# Side-chain chemistry at a minibinder interface with an MXAN-0049 domain

An exposed β-strand edge poses a double chemical problem: a partner must satisfy its backbone hydrogen bonds while fitting side chains to the mixed polar and nonpolar surface alongside. The target, an immunity MXAN-0049 protein domain-containing protein from Cystobacterineae, presented such edges to a 65-residue minibinder, which met it with two strands, two helices and their connecting loops.

Target sequence: MAGAGRTPVVHVKLAILLLELAPSDVQLHPVDITGCPDEYLILVATRLVRCIDDAATEEVRYWMPEDERPDKLGQYRSVFGMKLDPSRVGDAKVFRTWGWPVALIVSEDIKVALERARATGAEFEEV

Starting binder: SSLVRIFNSPYVYSADGKDFLLIFDLPADPDELDEEELEYYKEVFGNEEALQQVLKQIKEIRAAL

Modelled complex:
């Protein structure tokens, strides 16, 4: 589901970079932050990509019928040491992983651009 | 792999907020915040009312998608 997971709030300088590098992967909506003169935007990662590599991932658990969550069947209940199959990603540069939408993924060129812009409040893990 | 997962990291939030160009990883529902996250974001946004107004905007935007 597009827009799943938690919602990043990004400074306008970073929103501009995302729109330049990955305009088809994101939606950006201004948000008012009381007492803050800078413009921030809510980032919606609109792409869902089914690319988790279960065999390469250290541990996965699935929602099962006995969990009594029919809305979750076929999705991950937990993912540890996540690895992706890059052949399934295509041209997506900003996306969430189908079935595990808490994960927000960016391509390396997005990561490098954010680092060059001195983006803070974020850490990166290779997947 | 040239793919990375991005996480919100409270340790890189500066006290003046000027260096932070990214990320508050906020839920649409305030009930999804535990006590530790709630206190963190109250400090980031200055008070609970300010935090709740940001969360309300997020909820409204996501409902319109």
């Amino acid at each position: 589901m597009a827009g799943a997971g938690r919602t990043p709030v990004v400074h306008v300088k970073l929103a501009i970079l995302l729109l330049e590098l990955a305009p088809s992967d994101v939606q950006l909506h201004p948000v008012d932050i009381t007492g803050c003169p800078d413009e921030y935007l809510i980032l919606v990662a609109t792409r869902l990509v089914r690319c988790i590599d279960d065999a390469a991932t250290e541990e996965v658990r699935y929602w099962m019928p006995e969990d009594e969550r029919p809305d979750k069947l076929g999705q991950y209940r937990s993912v540890f040491g996540m690895k992706l199959d890059p052949s399934r990603v295509g041209d997506a540069k900003v996306f969430r992983t189908w079935g595990w939408p808490v994960a927000l993924i960016v391509s390396e060129d997005i990561k490098v651009a954010l680092e060059r812009a001195r983006a803070t409040g974020a850490e990166f893990e290779e997947v | 792999s040239s793919l990375v997962r991005i996480f919100n990291s409270p340790y890189v939030y500066s006290a003046d907020g000027k260096d932070f160009l990214l990320i508050f990883d906020l839920p649409a529902d305030p009930d999804e915040l535990d006590e530790e996250e709630l206190e963190y974001y109250k400090e980031v946004f200055g008070n609970e009312e300010a935090l709740q107004q940001v969360l309300k905007q997020i909820k409204e935007i996501r409902a319109a998608l």

All structures and binding changes were computed rather than measured, and reflect how a structure prediction model judged each interface. Each variant was made from the working design, the best found up to that point. Residues belong to the binder unless assigned to the target.

## The strands and their flanking loops and helices

The first variant combined I23A, in the second strand, with Q57Y, in the second helix. I23 had grazed target P8, V9 and V10, while Q57 lay against target V31 and hydrogen-bonded to the backbone of target D32. With these mutations, predicted binding suffered. The binder could not be placed reliably, so no contacts were available to explain the loss.

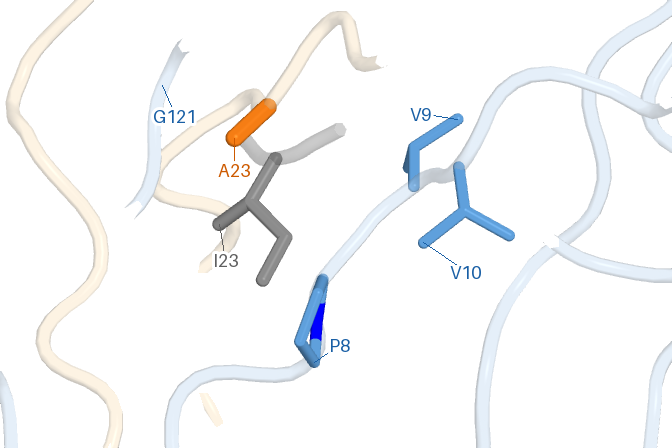
I23A beside target P8, V9, V10 and G121, with the old side chain gray, the new one orange and target residues blue. Only one of the repeated predictions is pictured each time, with dashes for its possible hydrogen bonds; the discussion ignores those that don't recur across predictions.

L33H and A50L altered residues that had only brushed target R6 and T34, respectively. The pair was expected to weaken binding. The modeled pose was again uncertain, leaving the cause unresolved.

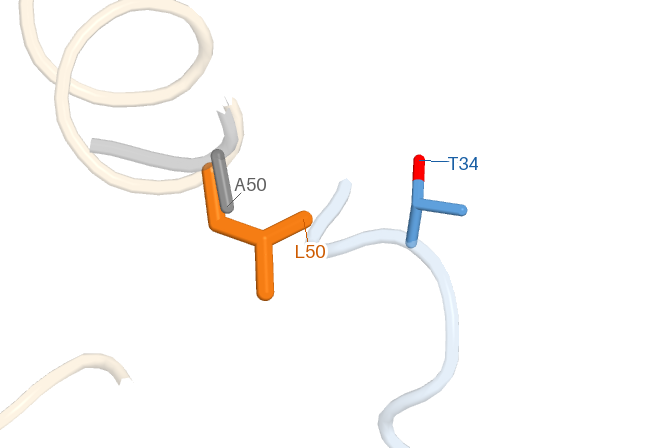
A50L beside target T34.

S9W, V12W, L26F and L33Q came together. S9 had hydrogen-bonded to target E123, V12 rested on target T120 and G121, L26 paired with the backbone of target T7, and L33 skimmed target R6. Modeling suggested that the binder retained its affinity. Neither tryptophan found steady packing and Q33 had no lasting partner, but F26 reached target V9. The surviving backbone bonds at positions 9 and 26 may explain the tolerance.

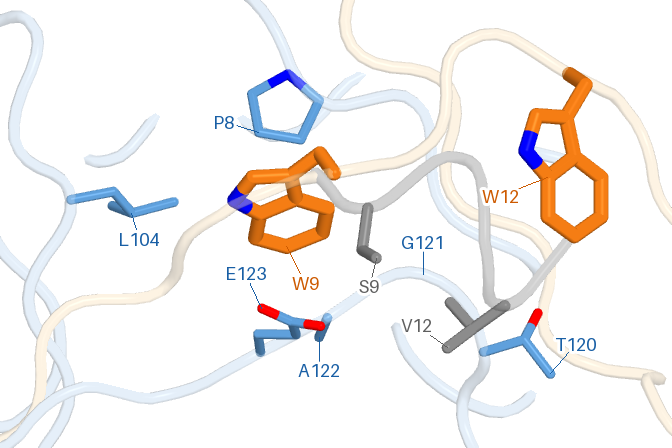
S9W and V12W near target T120, G121, A122 and E123.

S1H changed a terminal residue without a stable partner, and L3F a first-strand leucine nestled among target L84, P86, V89, F95 and I105. For this pair, predicted binding was essentially unaffected. H1 grazed target P86, while F3 kept the leucine's contacts and added target S107, suggesting that this hydrophobic pocket had room for a ring.

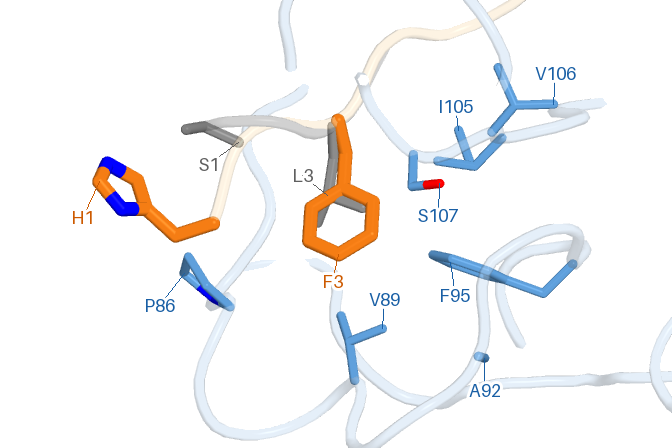
L3F and S1H near target P86, V89, F95, I105 and S107.

L26N replaced the leucine whose backbone paired with target T7. It was expected to leave binding about as it was. N26 lost that bond and only skimmed target R6 and T7, although new contacts from Q53 to target D32 and T34 may have compensated.

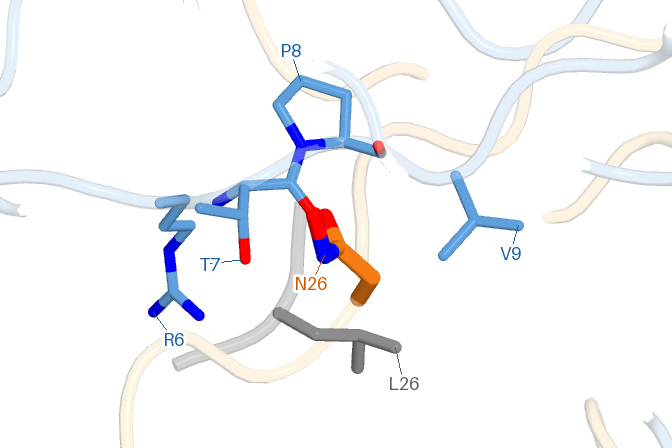
L26N beside target R6, T7, P8 and V9.

F20P changed a loop residue whose backbone had hydrogen-bonded to target Y40 and T120. Modeling indicated that the binder gained affinity, and F20P entered the working design. P20 made only glancing contact with target R118 and T120, while L26 gained packing against target V9. These contacts hardly explain the gain; proline may have restrained the loop in a favorable shape.

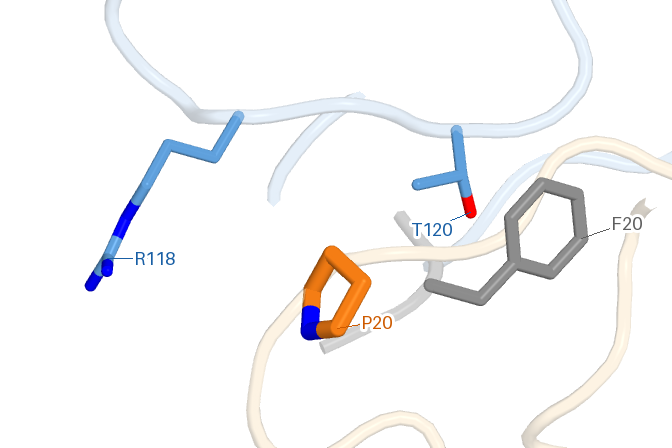
F20P near target R118 and T120, with the old binder laid onto the new pose.

## The first strand and its pockets

S2D, L3V, P20D and E37S were tried together. S2 had paired with the backbone of target E108, L3 filled its pocket, P20 brushed target T120, and E37 formed a salt bridge with target R6. Here, predicted binding suffered. D2 kept its bond and D20 leaned on target T120, but V3 no longer reached target L84, P86 or V89, and S37 lost the bridge. Either loss could have contributed.

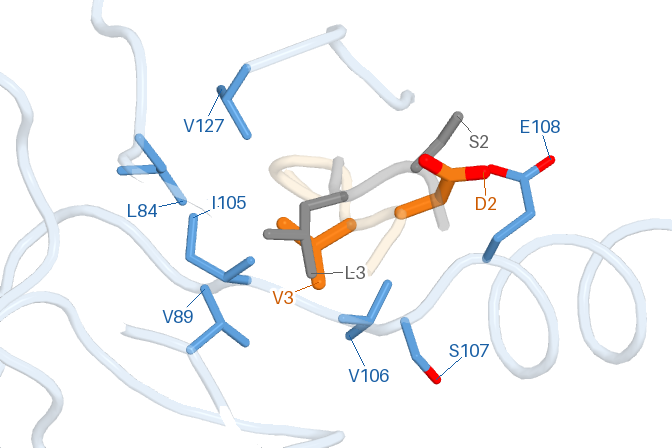
L3V and S2D near target L84, V89, I105 and E108.

Another variant carried S2K, V4I, Q57I and L65M. S2 had bonded to target E108, V4 sat among target V106, K111 and F124, Q57 touched target V31, and L65 met target A2 and V44. The combination was expected to weaken binding. K2 and I4 largely preserved their contacts, whereas I57 moved to target H29 and I42, and M65 to target T46 and L48. Displacement of the second helix was a plausible cause, though no mutation was isolated.

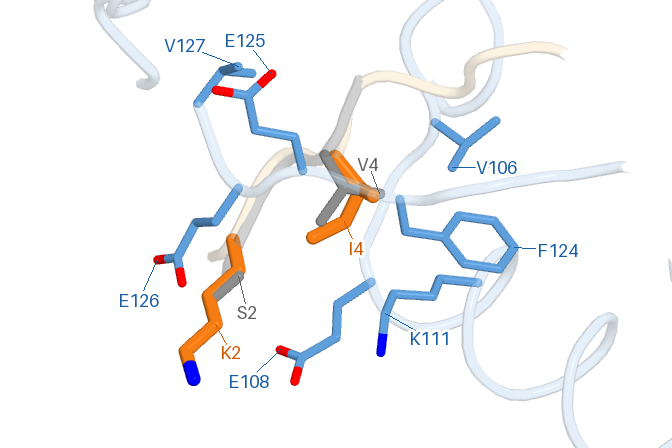
V4I and S2K near target V106, E108, K111, F124 and E126.

L3A and V4A shortened two well-packed side chains, while the accompanying S14R and D16E changed loop residues lacking steady target contact. In the model, the binder lost affinity. A3 touched only target V127 and A4 only target F124, and both lost their backbone bonds. Since R14 and E16 remained unengaged, the loss of nonpolar bulk on the strand was the likelier cause.

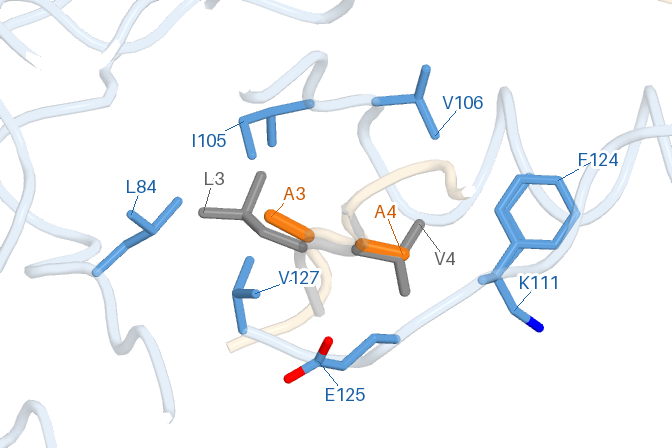
L3A and V4A near target L84, I105, V106, F124 and V127.

## The two strand pairings

V4L, S9K, L22P and F24T spanned both strands. V4 had packed around target F124, S9 lay against target E123, L22 grazed target V10 and L14, and F24 touched target V9 and Y40. With this set, predicted binding improved greatly, and all four mutations were carried forward. L4 reached target E108, and K9 formed a salt bridge with target E123. P22 gained a backbone bond to target H11 and packed against target H11 and Y40, while the T24 hydroxyl bonded to the backbone of target V9. Fuller pairing of the second strand probably helped, but the credit could not be divided.

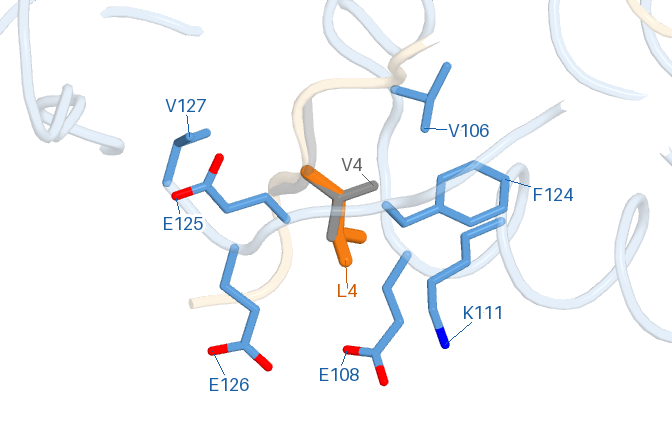
V4L among target V106, E108, K111, F124 and E126.

I6K was combined with Q53E, R62H and L65F. I6 had nestled against target L104, A122 and F124; Q53 bonded to target T34, R62 to target G3 and G5, and L65 touched target V44. These mutations were expected to weaken binding severely. E53, H62 and F65 all found partners, but K6 left its site and lay near the like-charged target R6. The first strand slipped, with S2 taking the place of L4, probably because a charged amine was costly to bury at position 6.

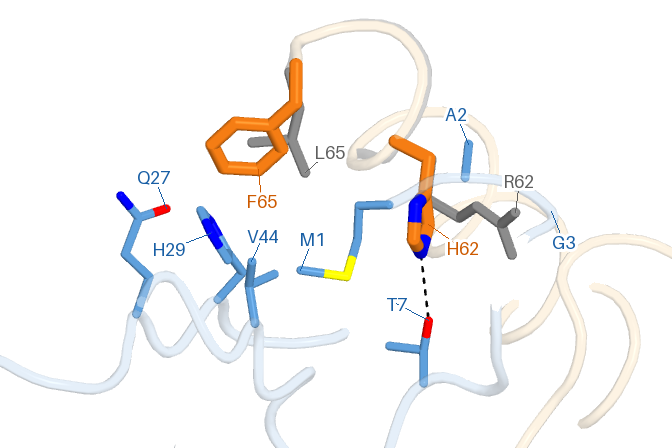
R62H and L65F near target G3, T7, Q27 and V44.

R5D reversed the charge of a residue that had lain across target M82, A103 and I105 and paired with target E125. Modeling pointed to a large loss of affinity. D5 paired with target E123 instead, a two-residue slip that pulled L3 from target L84 and P86. Aspartate lacks arginine's long aliphatic stem and may also have been repelled by the nearby target glutamates.

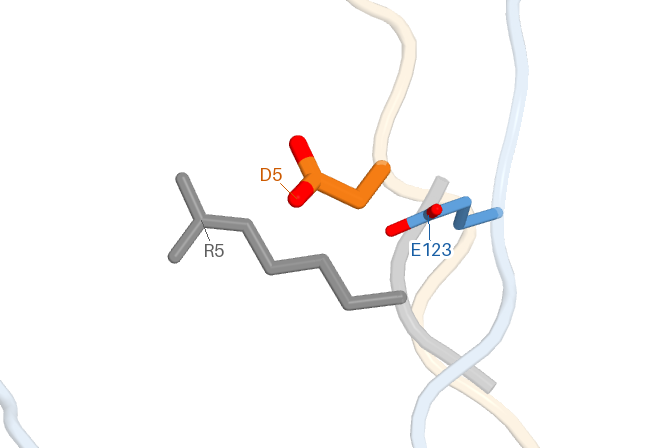
R5D beside target E123, with the old binder laid onto the new pose.

P22R removed the proline seated against target H11 and Y40. In this case, predicted binding suffered. R22 lost both that packing and the backbone bond, merely brushing target V9, T120 and G121. A compact, rigid residue apparently suited this site better than a long, charged one.

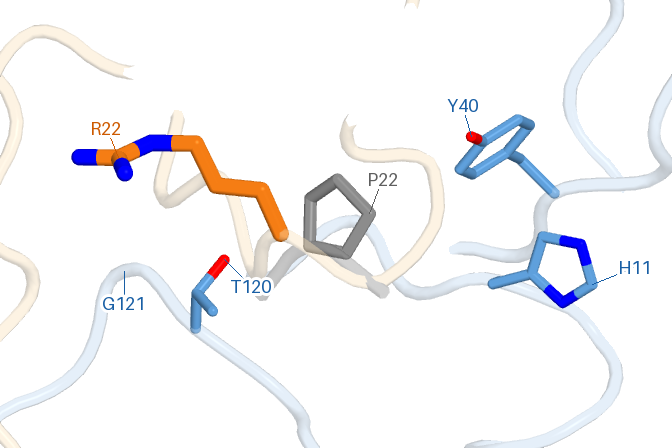
P22R near target H11, Y40, T120 and G121.

L3Y, R5M, D16R and F45L followed. L3 and R5 had both touched target I105, D16 had no steady partner, and F45 covered target V9, I33 and Y40. The set was expected to weaken binding sharply. The first strand shifted by one residue, placing Y3 in the site of L4 and M5 in that of I6; L45 only grazed target I33, and R16 stayed free. Both replacements of R5 had now accompanied a slip, suggesting that arginine helped set the strand's register.

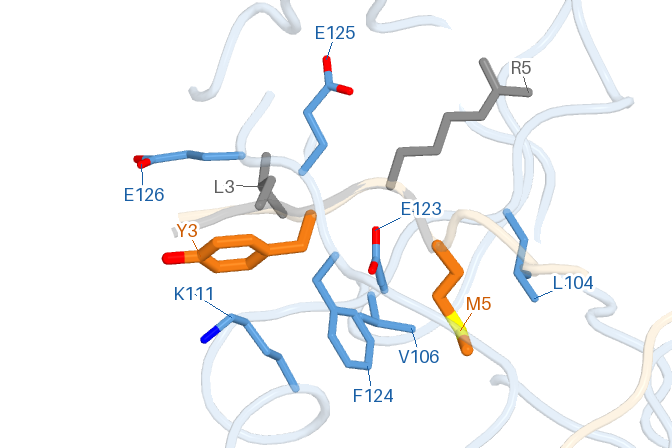
L3Y and R5M near target L104, V106, K111 and F124.

I23F and D25L lay in the second strand. I23 had packed among target V10, L14, L114 and A119, while D25 touched target R6 and bonded to the backbone of target T7. Modeling suggested a gain in affinity, and both mutations joined the working design. F23 exchanged target A119 for target P8 and A122, and L25 lay against target R6 and P8. Greater nonpolar burial plausibly outweighed the lost hydrogen bond.

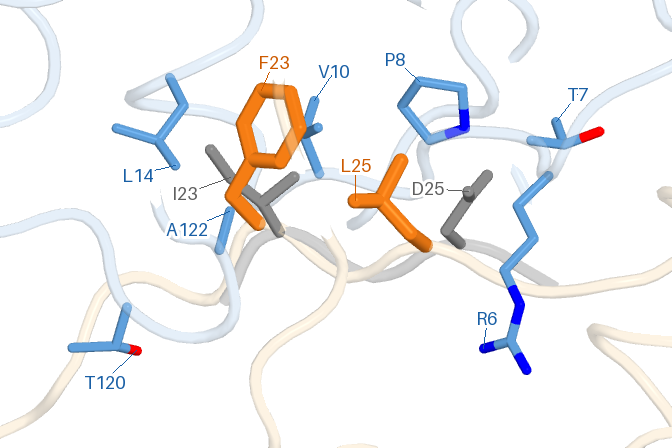
I23F and D25L near target R6, P8, V10, L14 and A122.

## The chain terminus and the hydrophobic pockets

L65Q made the terminal residue, which had rested on target V44, polar. Predicted binding was little affected. Q65 held no steady contact, so this peripheral packing appeared dispensable.

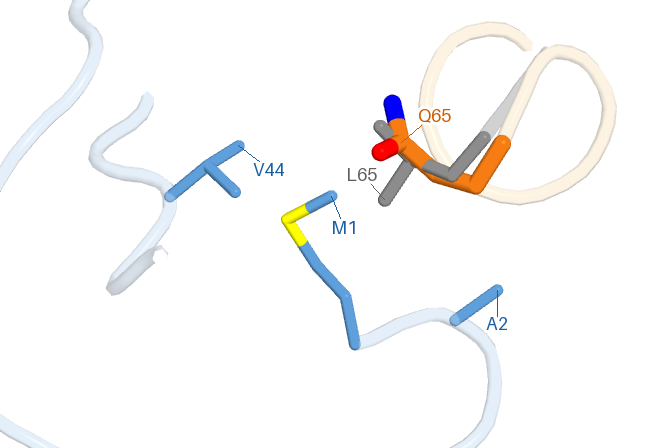
L65Q near target M1, A2 and V44.

L3Y and I6V altered the leucine beside target F95 and the isoleucine against target L104, V106 and F124. They were expected to leave binding much as it was. Y3 stayed in its pocket and added target S107, while V6 kept the isoleucine's contacts, consistent with their similar branched, nonpolar shapes.

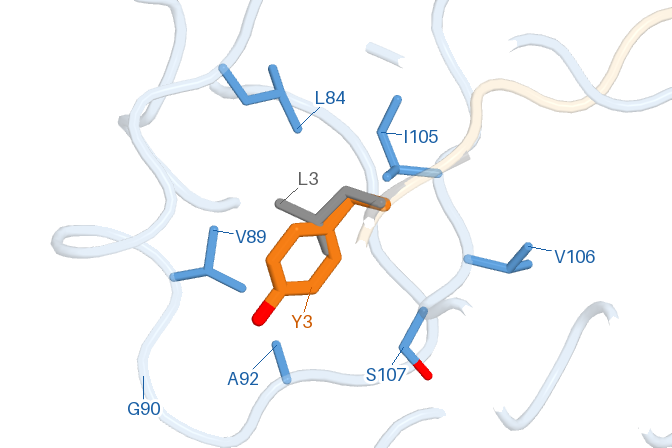
L3Y near target L84, V89, I105 and S107.

L3Y was then made alone, in the same pocket lined by target L84, V89 and F95. According to the model, the binder retained its affinity. Y3 again kept every leucine contact and reached target S107, so tyrosine by itself was unlikely to have caused the earlier slip.

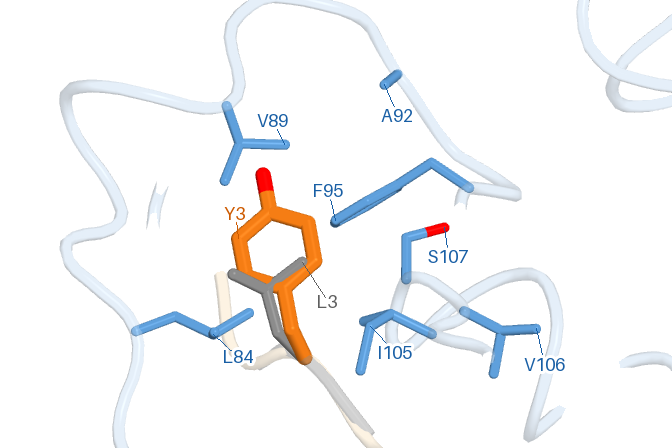
L3Y among target L84, V89, F95, I105 and S107.

L3F, F7V, F23L and L65F exchanged aromatic and aliphatic side chains. L3 and F23 had occupied their pockets, F7 lay on target E125, and L65 on target V44. Across these exchanges, predicted binding was about unchanged. F3 and V7 preserved the old contacts and F65 added target Q27. L23 held target V10, L14 and L114 but not P8, suggesting that a ring was not essential there.

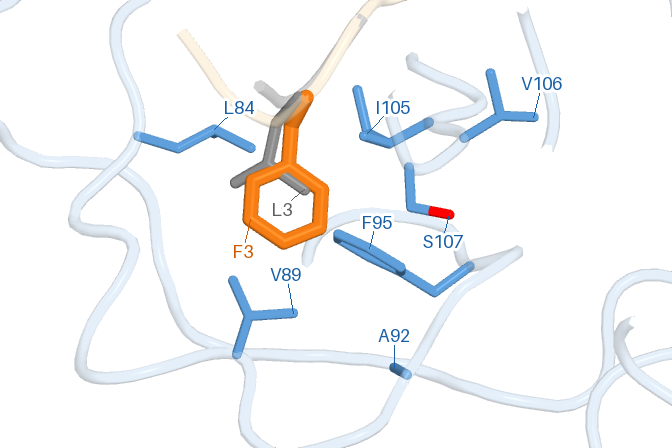
L3F among target L84, V89, F95, I105 and S107.

## The interface as a whole

The best design carried V4L, S9K, F20P, L22P, I23F, F24T and D25L. Its interface was modeled with confidence, and it was predicted to bind far better than the starting binder.

Final binder: SSLLRIFNKPYVYSADGKDPLPFTLLPADPDELDEEELEYYKEVFGNEEALQQVLKQIKEIRAAL

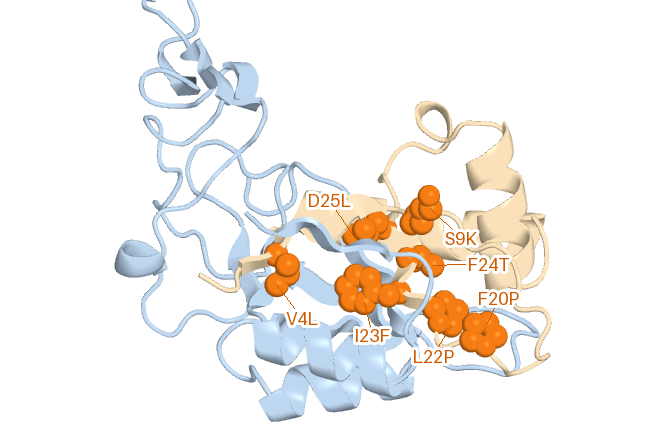
The final complex, with the target pale blue, the binder pale orange and side chains that differ from the start as orange spheres.

The predictions favored a binder whose positions 3–7 and 22–26 paired in register with the target backbone. On the first strand, they favored leucine or an aromatic residue at 3, leucine at 4, arginine at 5, and isoleucine or valine at 6. Around the second, they favored proline at 20 and 22 and a sizable hydrophobic residue at 23. L4, K9, T24 and L25 were supported only as members of groups, while position 65 tolerated both glutamine and phenylalanine.

The predictions disfavored aspartate at 5 and arginine at 22 and, on evidence from combined mutations, small residues at 3 and 4 and lysine at 6. Above all, they argued against changes that let the first strand slide, since a shifted register accompanied every large predicted loss.